The starting design was a nanobody modelled against an ACT domain-containing protein from Pseudonocardia, with its three CDRs and part of its framework resting on strands and loops of the target.

Target sequence: MSAMSTPSSVDAPADSAVDSAVEGAPSPAACDAHPFSLLVADGGDGLAKVLVTLRSRRYQLRELRADLSGDIGRVEGSVEPDGRDPELLLEQLRRVVAVVRAEHG

Starting nanobody: EVQLVESGGGLVQPGGSLTLSCAASGFTSSIFFTAWYRQAPGKKRELVAGIVDDGRTLYMDSVKGRFTISRDNAKNSVYLQMNSLRAEDTAVYYCATFLDRGSDYERVWGQGTLVTVSS

Computed backbone of the complex, before any changes:
Amino acid sequence: MSAMSTPSSVDAPADSAVDSAVEGAPSPAACDAHPFSLLVADGGDGLAKVLVTLRSRRYQLRELRADLSGDIGRVEGSVEPDGRDPELLLEQLRRVVAVVRAEHG
Amino acid sequence: EVQLVESGGGLVQPGGSLTLSCAASGFTSSIFFTAWYRQAPGKKRELVAGIVDDGRTLYMDSVKGRFTISRDNAKNSVYLQMNSLRAEDTAVYYCATFLDRGSDYERVWGQGTLVTVSS
């Protein structure tokens, strides 16, 4: 008659601390954020459409820098993590008409 | 190195049509975006229409419904069909290609082709 054990301790070994300490990792301020790097046509109007998209998809913007002085705009930024797949962010940004390229930053 | 040859500009009456063409030669496999820009006298060069390597197209608002950009991969050419032309469309039109350079890009310009819309 084997005694039924107490609820098994499913205490896995302590989780490996998965710090963002990857060789060449960005500064600590960017470690948990989901970065993006965009080439944006149509100047300020294009940037505005990017911002509307981020808001309508309920992303929390952490950082944004834009240089619109060239023939195509460069927009760098990051959003707070929220459980969604980082690739979904890029897919949604690529649907913005003015976004010519979207990559992880 | 990518080189561009533009053609198709000319004089046309209001309401008329023109087709501009931009033929690319050289190492074209790294092109990810091709666009038409225009510059009218005394104004800044502005984007008119563009086509991304994945097929998406974009247009400035003032030309939507009148202009169509398209690509013929067999000829390495990009076309701008301009319909319902207006005097304010008068400009030198420039083709530009944007080439992938890893963490940056390179842009190549054509020499431009003049479009004059005159009543």

Residues were numbered sequentially along each chain, not by an antibody scheme. All structures and outcomes were computed rather than measured, with each effect judged by comparing predicted interfaces.

Binder F32 and F33 of CDR1, with F98 and Y105 of CDR3, covered a largely nonpolar patch formed by target L39, I72 and V100. Around it, binder D100, D104 and R107 made salt bridges with target R101, R74 and D71, respectively. In CDR2, R56 hydrogen-bonded to the target backbone at R94 and V99, and L58 lay against target A41 and V97. Framework Y37 and W109 also met target D71.

The first candidate combined F32Y and F98V, and its predicted binding was far weaker than that of the start. Binder F32 had rested on target L39, V100 and R101, and binder F98 on target I72, but the variant could not be placed reliably. An added hydroxyl near nonpolar surface or the loss of a ring could have been responsible, and the pairing did not separate them.

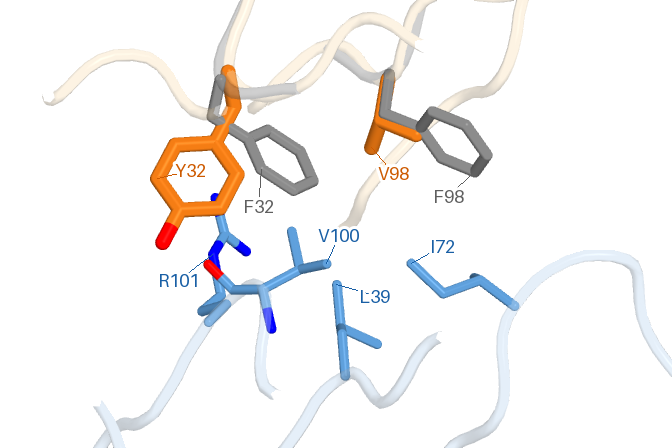
F32Y and F98V laid onto the earlier pose, with old side chains in gray, new ones in orange, and target L39, I72, V100 and R101 in blue. In every panel, a dashed line is a polar contact in that particular model; only those that persist from model to model count as bonds in the text.

With Y105S, predicted affinity decreased sharply. The CDR3 tyrosine had lain across target L39, I72 and R74, whereas the serine variant had no dependable binding mode. A small polar side chain probably offered too little nonpolar surface for this patch.

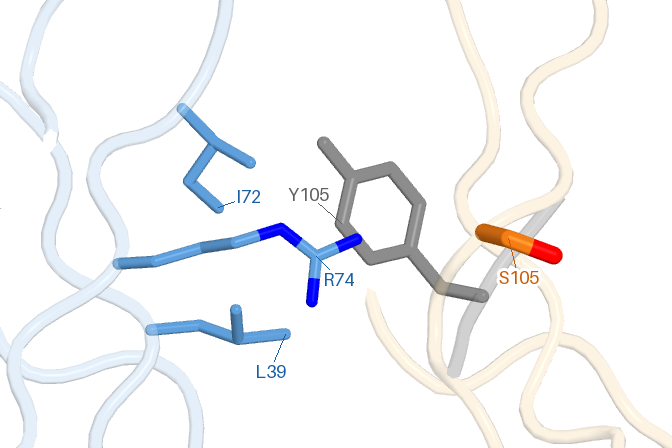
Y105S laid onto the earlier pose, beside target L39, I72 and R74.

Y105Q, at the same position, was predicted to destabilize the complex severely. Again no trustworthy pose emerged. Glutamine reaches farther than serine but ends in a polar amide, so length alone apparently could not replace the ring's packing.

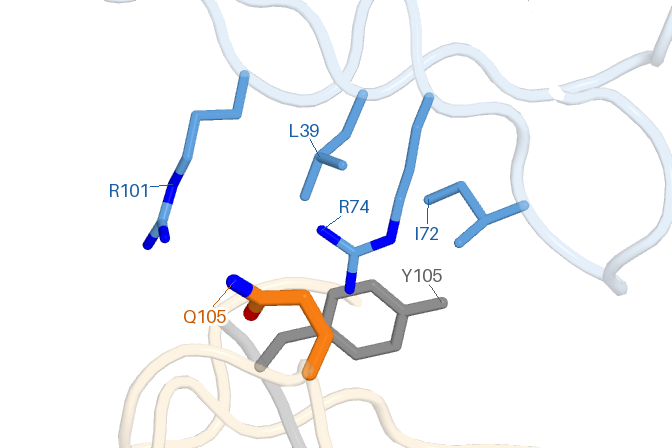
Y105Q with target L39, I72, R74 and R101.

The next candidate carried Y105F, and predicted binding was stronger. Phenylalanine kept the contacts with target L39, I72 and R74, although packing was lost between binder L58 and target V97 and between binder R107 and target D71. The tyrosine hydroxyl seemed unnecessary, and may have been costly to bury. Y105F was carried forward in the best design so far.

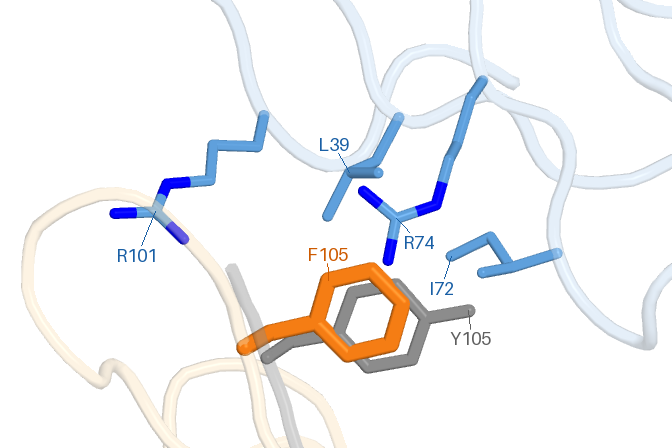
Y105F with target L39, I72, R74 and R101.

F105E brought a large decrease in predicted affinity. The glutamate formed a salt bridge with target R74 but gave up the packing on target L39 and I72. Binder D104 lost its own bridge to that arginine, while binder L58 returned to target V97. In effect, one ion pair replaced another, which probably left nothing to pay for the lost hydrophobic contact.

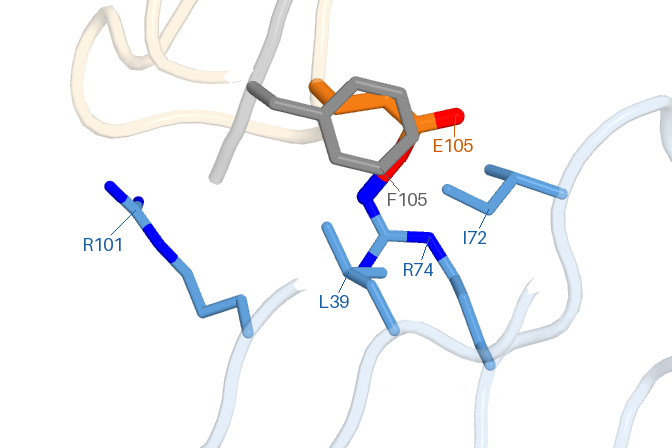
F105E with target L39, I72, R74 and R101.

The neighbouring substitution D104A weakened predicted binding. The aspartate had paired with target R74, whereas alanine made no lasting contact with the target. Renewed packing of binder L58 on target V97 did not make up the difference, suggesting that the salt bridge was useful in this pose.

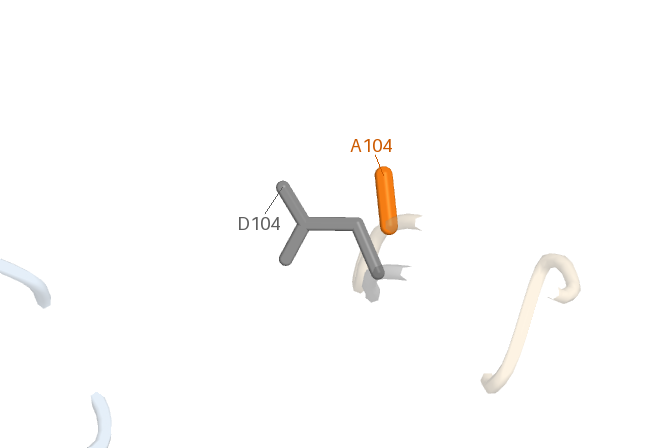
D104A with the old binder laid onto the new pose and no target residue near enough to be drawn.

Together, F32W and D104W were predicted to destabilize the complex greatly. They replaced the ring lying on target L39, V100 and R101 and the acid paired with target R74, and the resulting pose was too uncertain to interpret. Crowding by the bulky indoles and loss of the charge were both plausible, but neither substitution could be singled out.

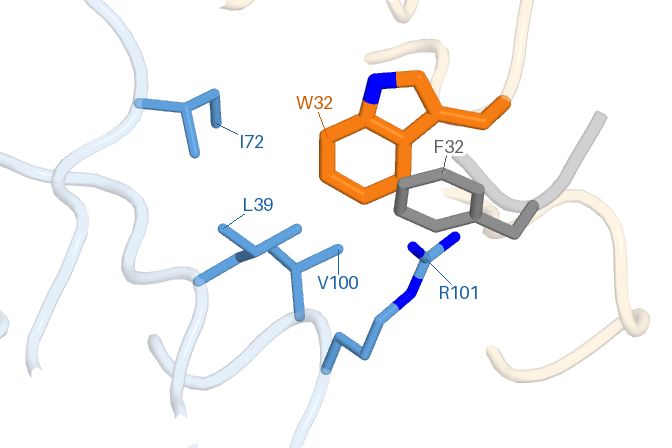
F32W with target L39, I72, V100 and R101.

V52P and Y59F, both in CDR2, increased predicted affinity. Proline only grazed target V100, as valine had, and F59 brushed target V97, where tyrosine had made no steady contact. The larger change was a shift of the whole binder. Framework K44 gained a salt bridge with target D45, and framework L47 settled against target D42. Binder F32 moved from target L39 and R101 onto target I72, which binder F33 left.

The benefit probably came from this new seating, perhaps helped by proline restricting the loop backbone, though neither substitution was tested alone. Both joined Y105F in the best design so far.

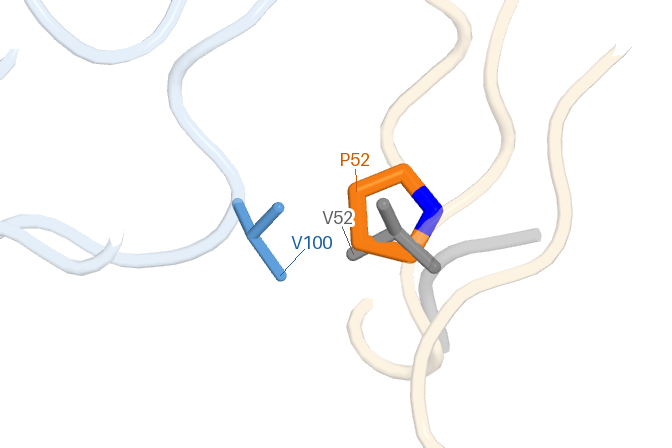
V52P beside target V100.

Predicted binding became much weaker with F98Y in CDR3. The tyrosine kept the contact with target I72 and added packing and a hydrogen bond to target D71. However, the pose shifted again: binder K44 lost target D45, binder L47 left target V97, and the CDR1 rings moved back toward their earlier partners. Satisfying the new hydroxyl may have drawn the binder out of a better overall arrangement.

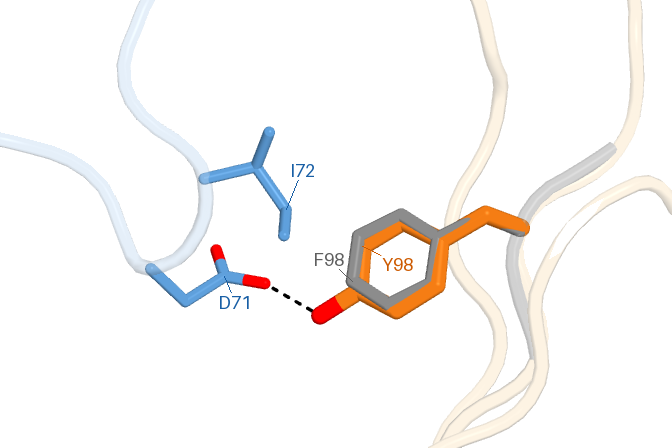
F98Y with target D71 and I72, the old binder laid onto the new pose.

A candidate with L58K and F98L showed decreased predicted affinity. Binder L58 had by then been lying against target R95 and V97. The lysine instead ran along target V97, V99 and V100 and hydrogen-bonded to the backbone of target R94 and V99. Binder R56 lost those same bonds and sat close to the like charge of target R94, so the lysine seemed to displace an existing donor. Binder L98 kept target I72 and also touched target D71, and its share of the outcome was unknown.

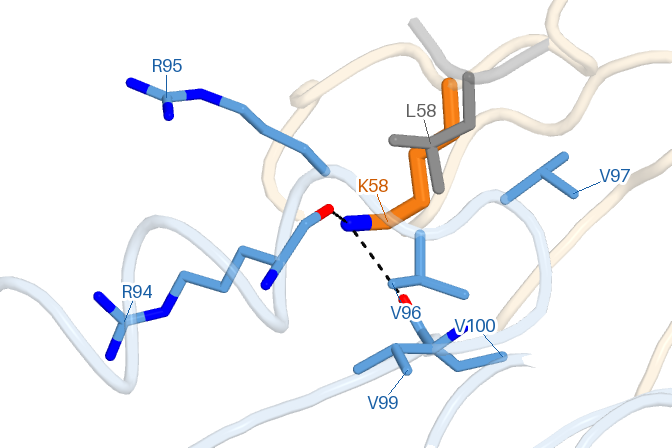
L58K with target R94, R95, V96, V97, V99 and V100.

G50R, paired with the reversion F59Y, was predicted to destabilize the complex markedly. Glycine had scarcely reached target V97, while the new CDR2 arginine bonded to the backbone of target V97 and V99. Binder R56 lost its bonds to the backbone of target V99 and V100, and binder position 59 remained marginal. Competition for backbone carbonyls was again a reasonable reading, although the restored hydroxyl could also have mattered.

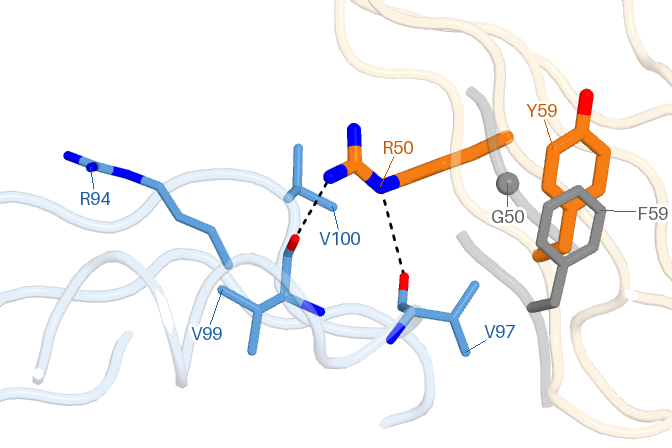
G50R and F59Y with target R94, V97, V99 and V100.

L58F on its own made predicted binding far weaker. The ring retained target V97 but not target R95. Binder L47 came away from target D42, and binder R56 lost its bond to the backbone of target V100. A regained salt bridge between binder D104 and target R74 did not compensate. The larger, flat side chain probably fitted this spot less well than leucine and disturbed its neighbours.

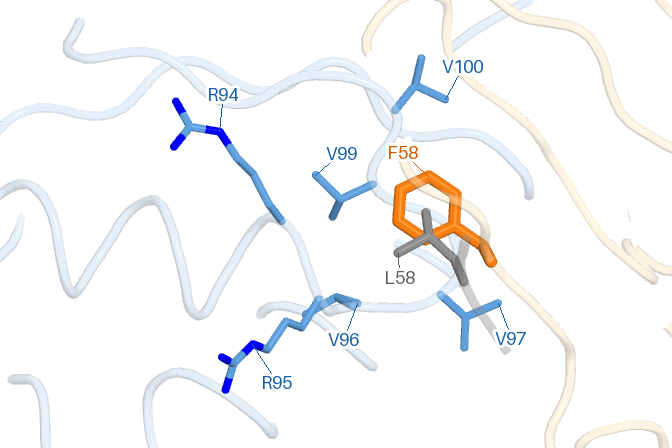
L58F with target R94, R95, V96, V97, V99 and V100.

Back in CDR3, F105V was predicted to stabilize the complex. Phenylalanine had touched target L39, I72 and R74, whereas valine touched only I72, a target residue that binder F32 now left. These losses did not explain the gain. Taken with the earlier substitutions here, the result suggested that nonpolar character mattered more than an aromatic ring, although valine was tried only after the pose had shifted. It was kept, with P52 and F59, in the best design so far.

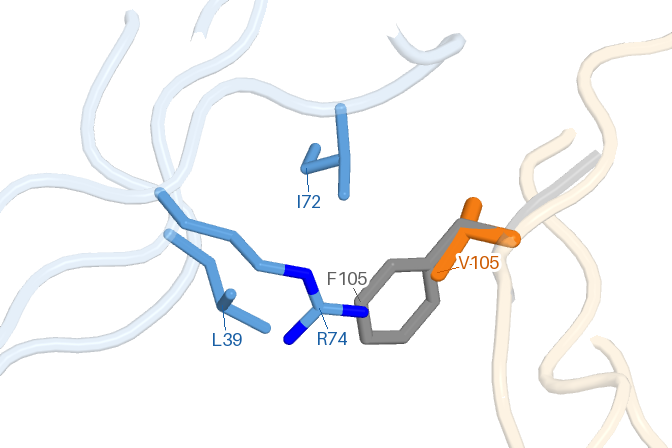
F105V with target L39, I72 and R74.

D54Q in CDR2 decreased predicted affinity steeply. The aspartate had made no persistent contact with the target, yet the glutamine variant could not be docked with any certainty. No direct contact accounted for this.

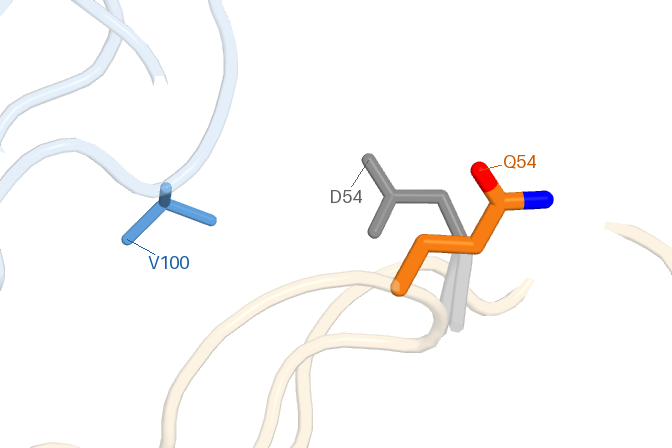
D54Q near target V100.

When the substitution was D54L, predicted binding was also far weaker, and the pose was again unreliable. Since polar and nonpolar replacements fared alike, the aspartate may have mattered through its charge or by shaping the turn that presented binder R56, as aspartates often do in tight turns.

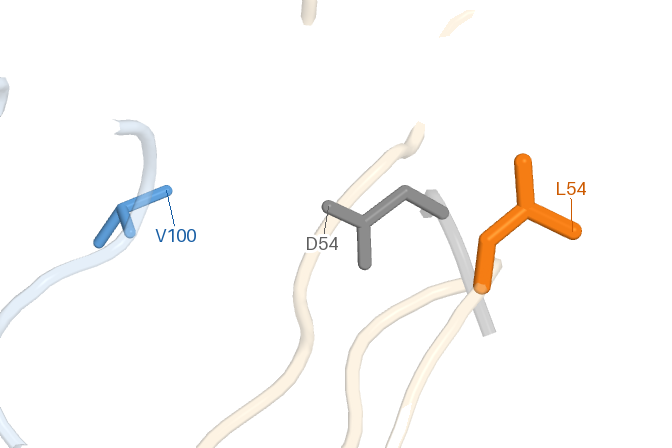
D54L near target V100.

Combining F59I with D104S led to a large drop in predicted affinity. Before and after, binder position 59 only skimmed target V97, and position 104 only skimmed target R74. Elsewhere, binder L47 lost its packing on target V97 and A98, and the backbone hydrogen bond between binder R107 and target D71 disappeared, though binder F32, F33 and F98 gained some packing. The effect therefore looked indirect, and could not be assigned to either substitution.

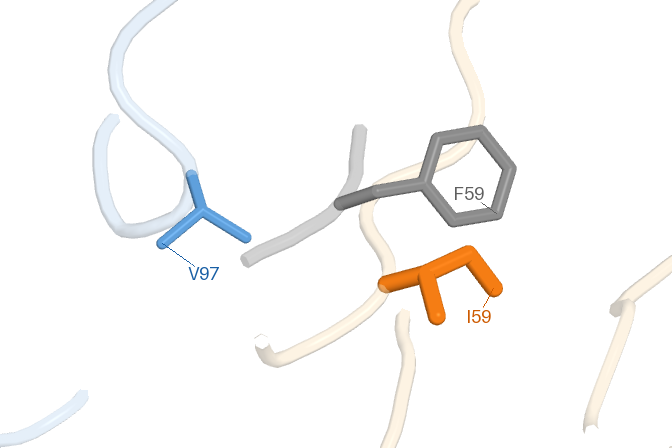
F59I beside target V97.

F33H in CDR1 was predicted to destabilize the complex. Histidine still lay on target V100, as phenylalanine had, but binder R56 lost its bonds to the backbone of target V99 and V100 and came near the positive charge of target R94. Binder L47 also left target D42. The smaller, more polar ring may have supported the nearby hydrogen bonds less well.

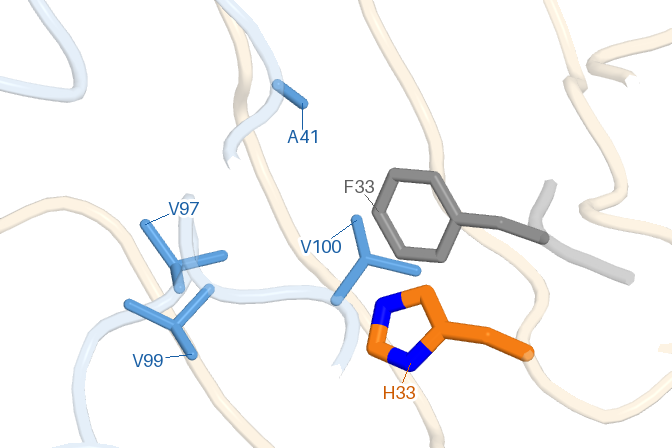
F33H with target A41, V97, V99 and V100.

The best design overall was the F105V candidate, which differed from the start by V52P, Y59F and Y105V. Its predicted binding was far stronger than that of the starting design, and its interface was modelled with confidence.

Final nanobody: EVQLVESGGGLVQPGGSLTLSCAASGFTSSIFFTAWYRQAPGKKRELVAGIPDDGRTLFMDSVKGRFTISRDNAKNSVYLQMNSLRAEDTAVYYCATFLDRGSDVERVWGQGTLVTVSS

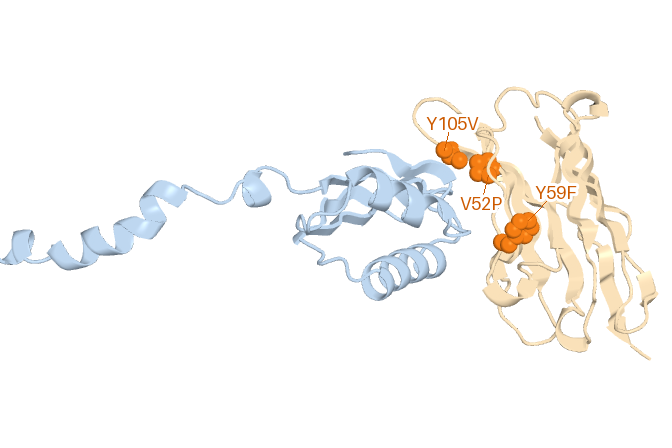
The whole final complex, with the target in pale blue, the binder in pale orange, and the side chains of V52P, Y59F and Y105V as orange spheres.

The predictions favored a binder that covered target V100 and I72 with nonpolar side chains: F32 and F33 on the valine, and F98 and V105 on the isoleucine. They also favored R56 as the hydrogen-bond donor to the target backbone at R94, V99 and V100, with binder leucines 47 and 58 against the surface around target V97. Salt bridges from binder K44 to target D45 and from binder R107 to target D71 completed the interface. In CDR2, D54 and the P52 and F59 pair were preferred despite little direct contact.

The predictions disfavored serine, glutamine or glutamate at binder position 105, a hydroxyl on the ring at 98, histidine at 33, an aromatic ring at 58 and replacement of D54. Candidates that removed binder D104, altered F32 or placed another basic side chain near R56 also fared worse, though mostly with a second substitution present. Across the series, a new hydrogen bond or salt bridge brought no predicted benefit when it displaced an existing one.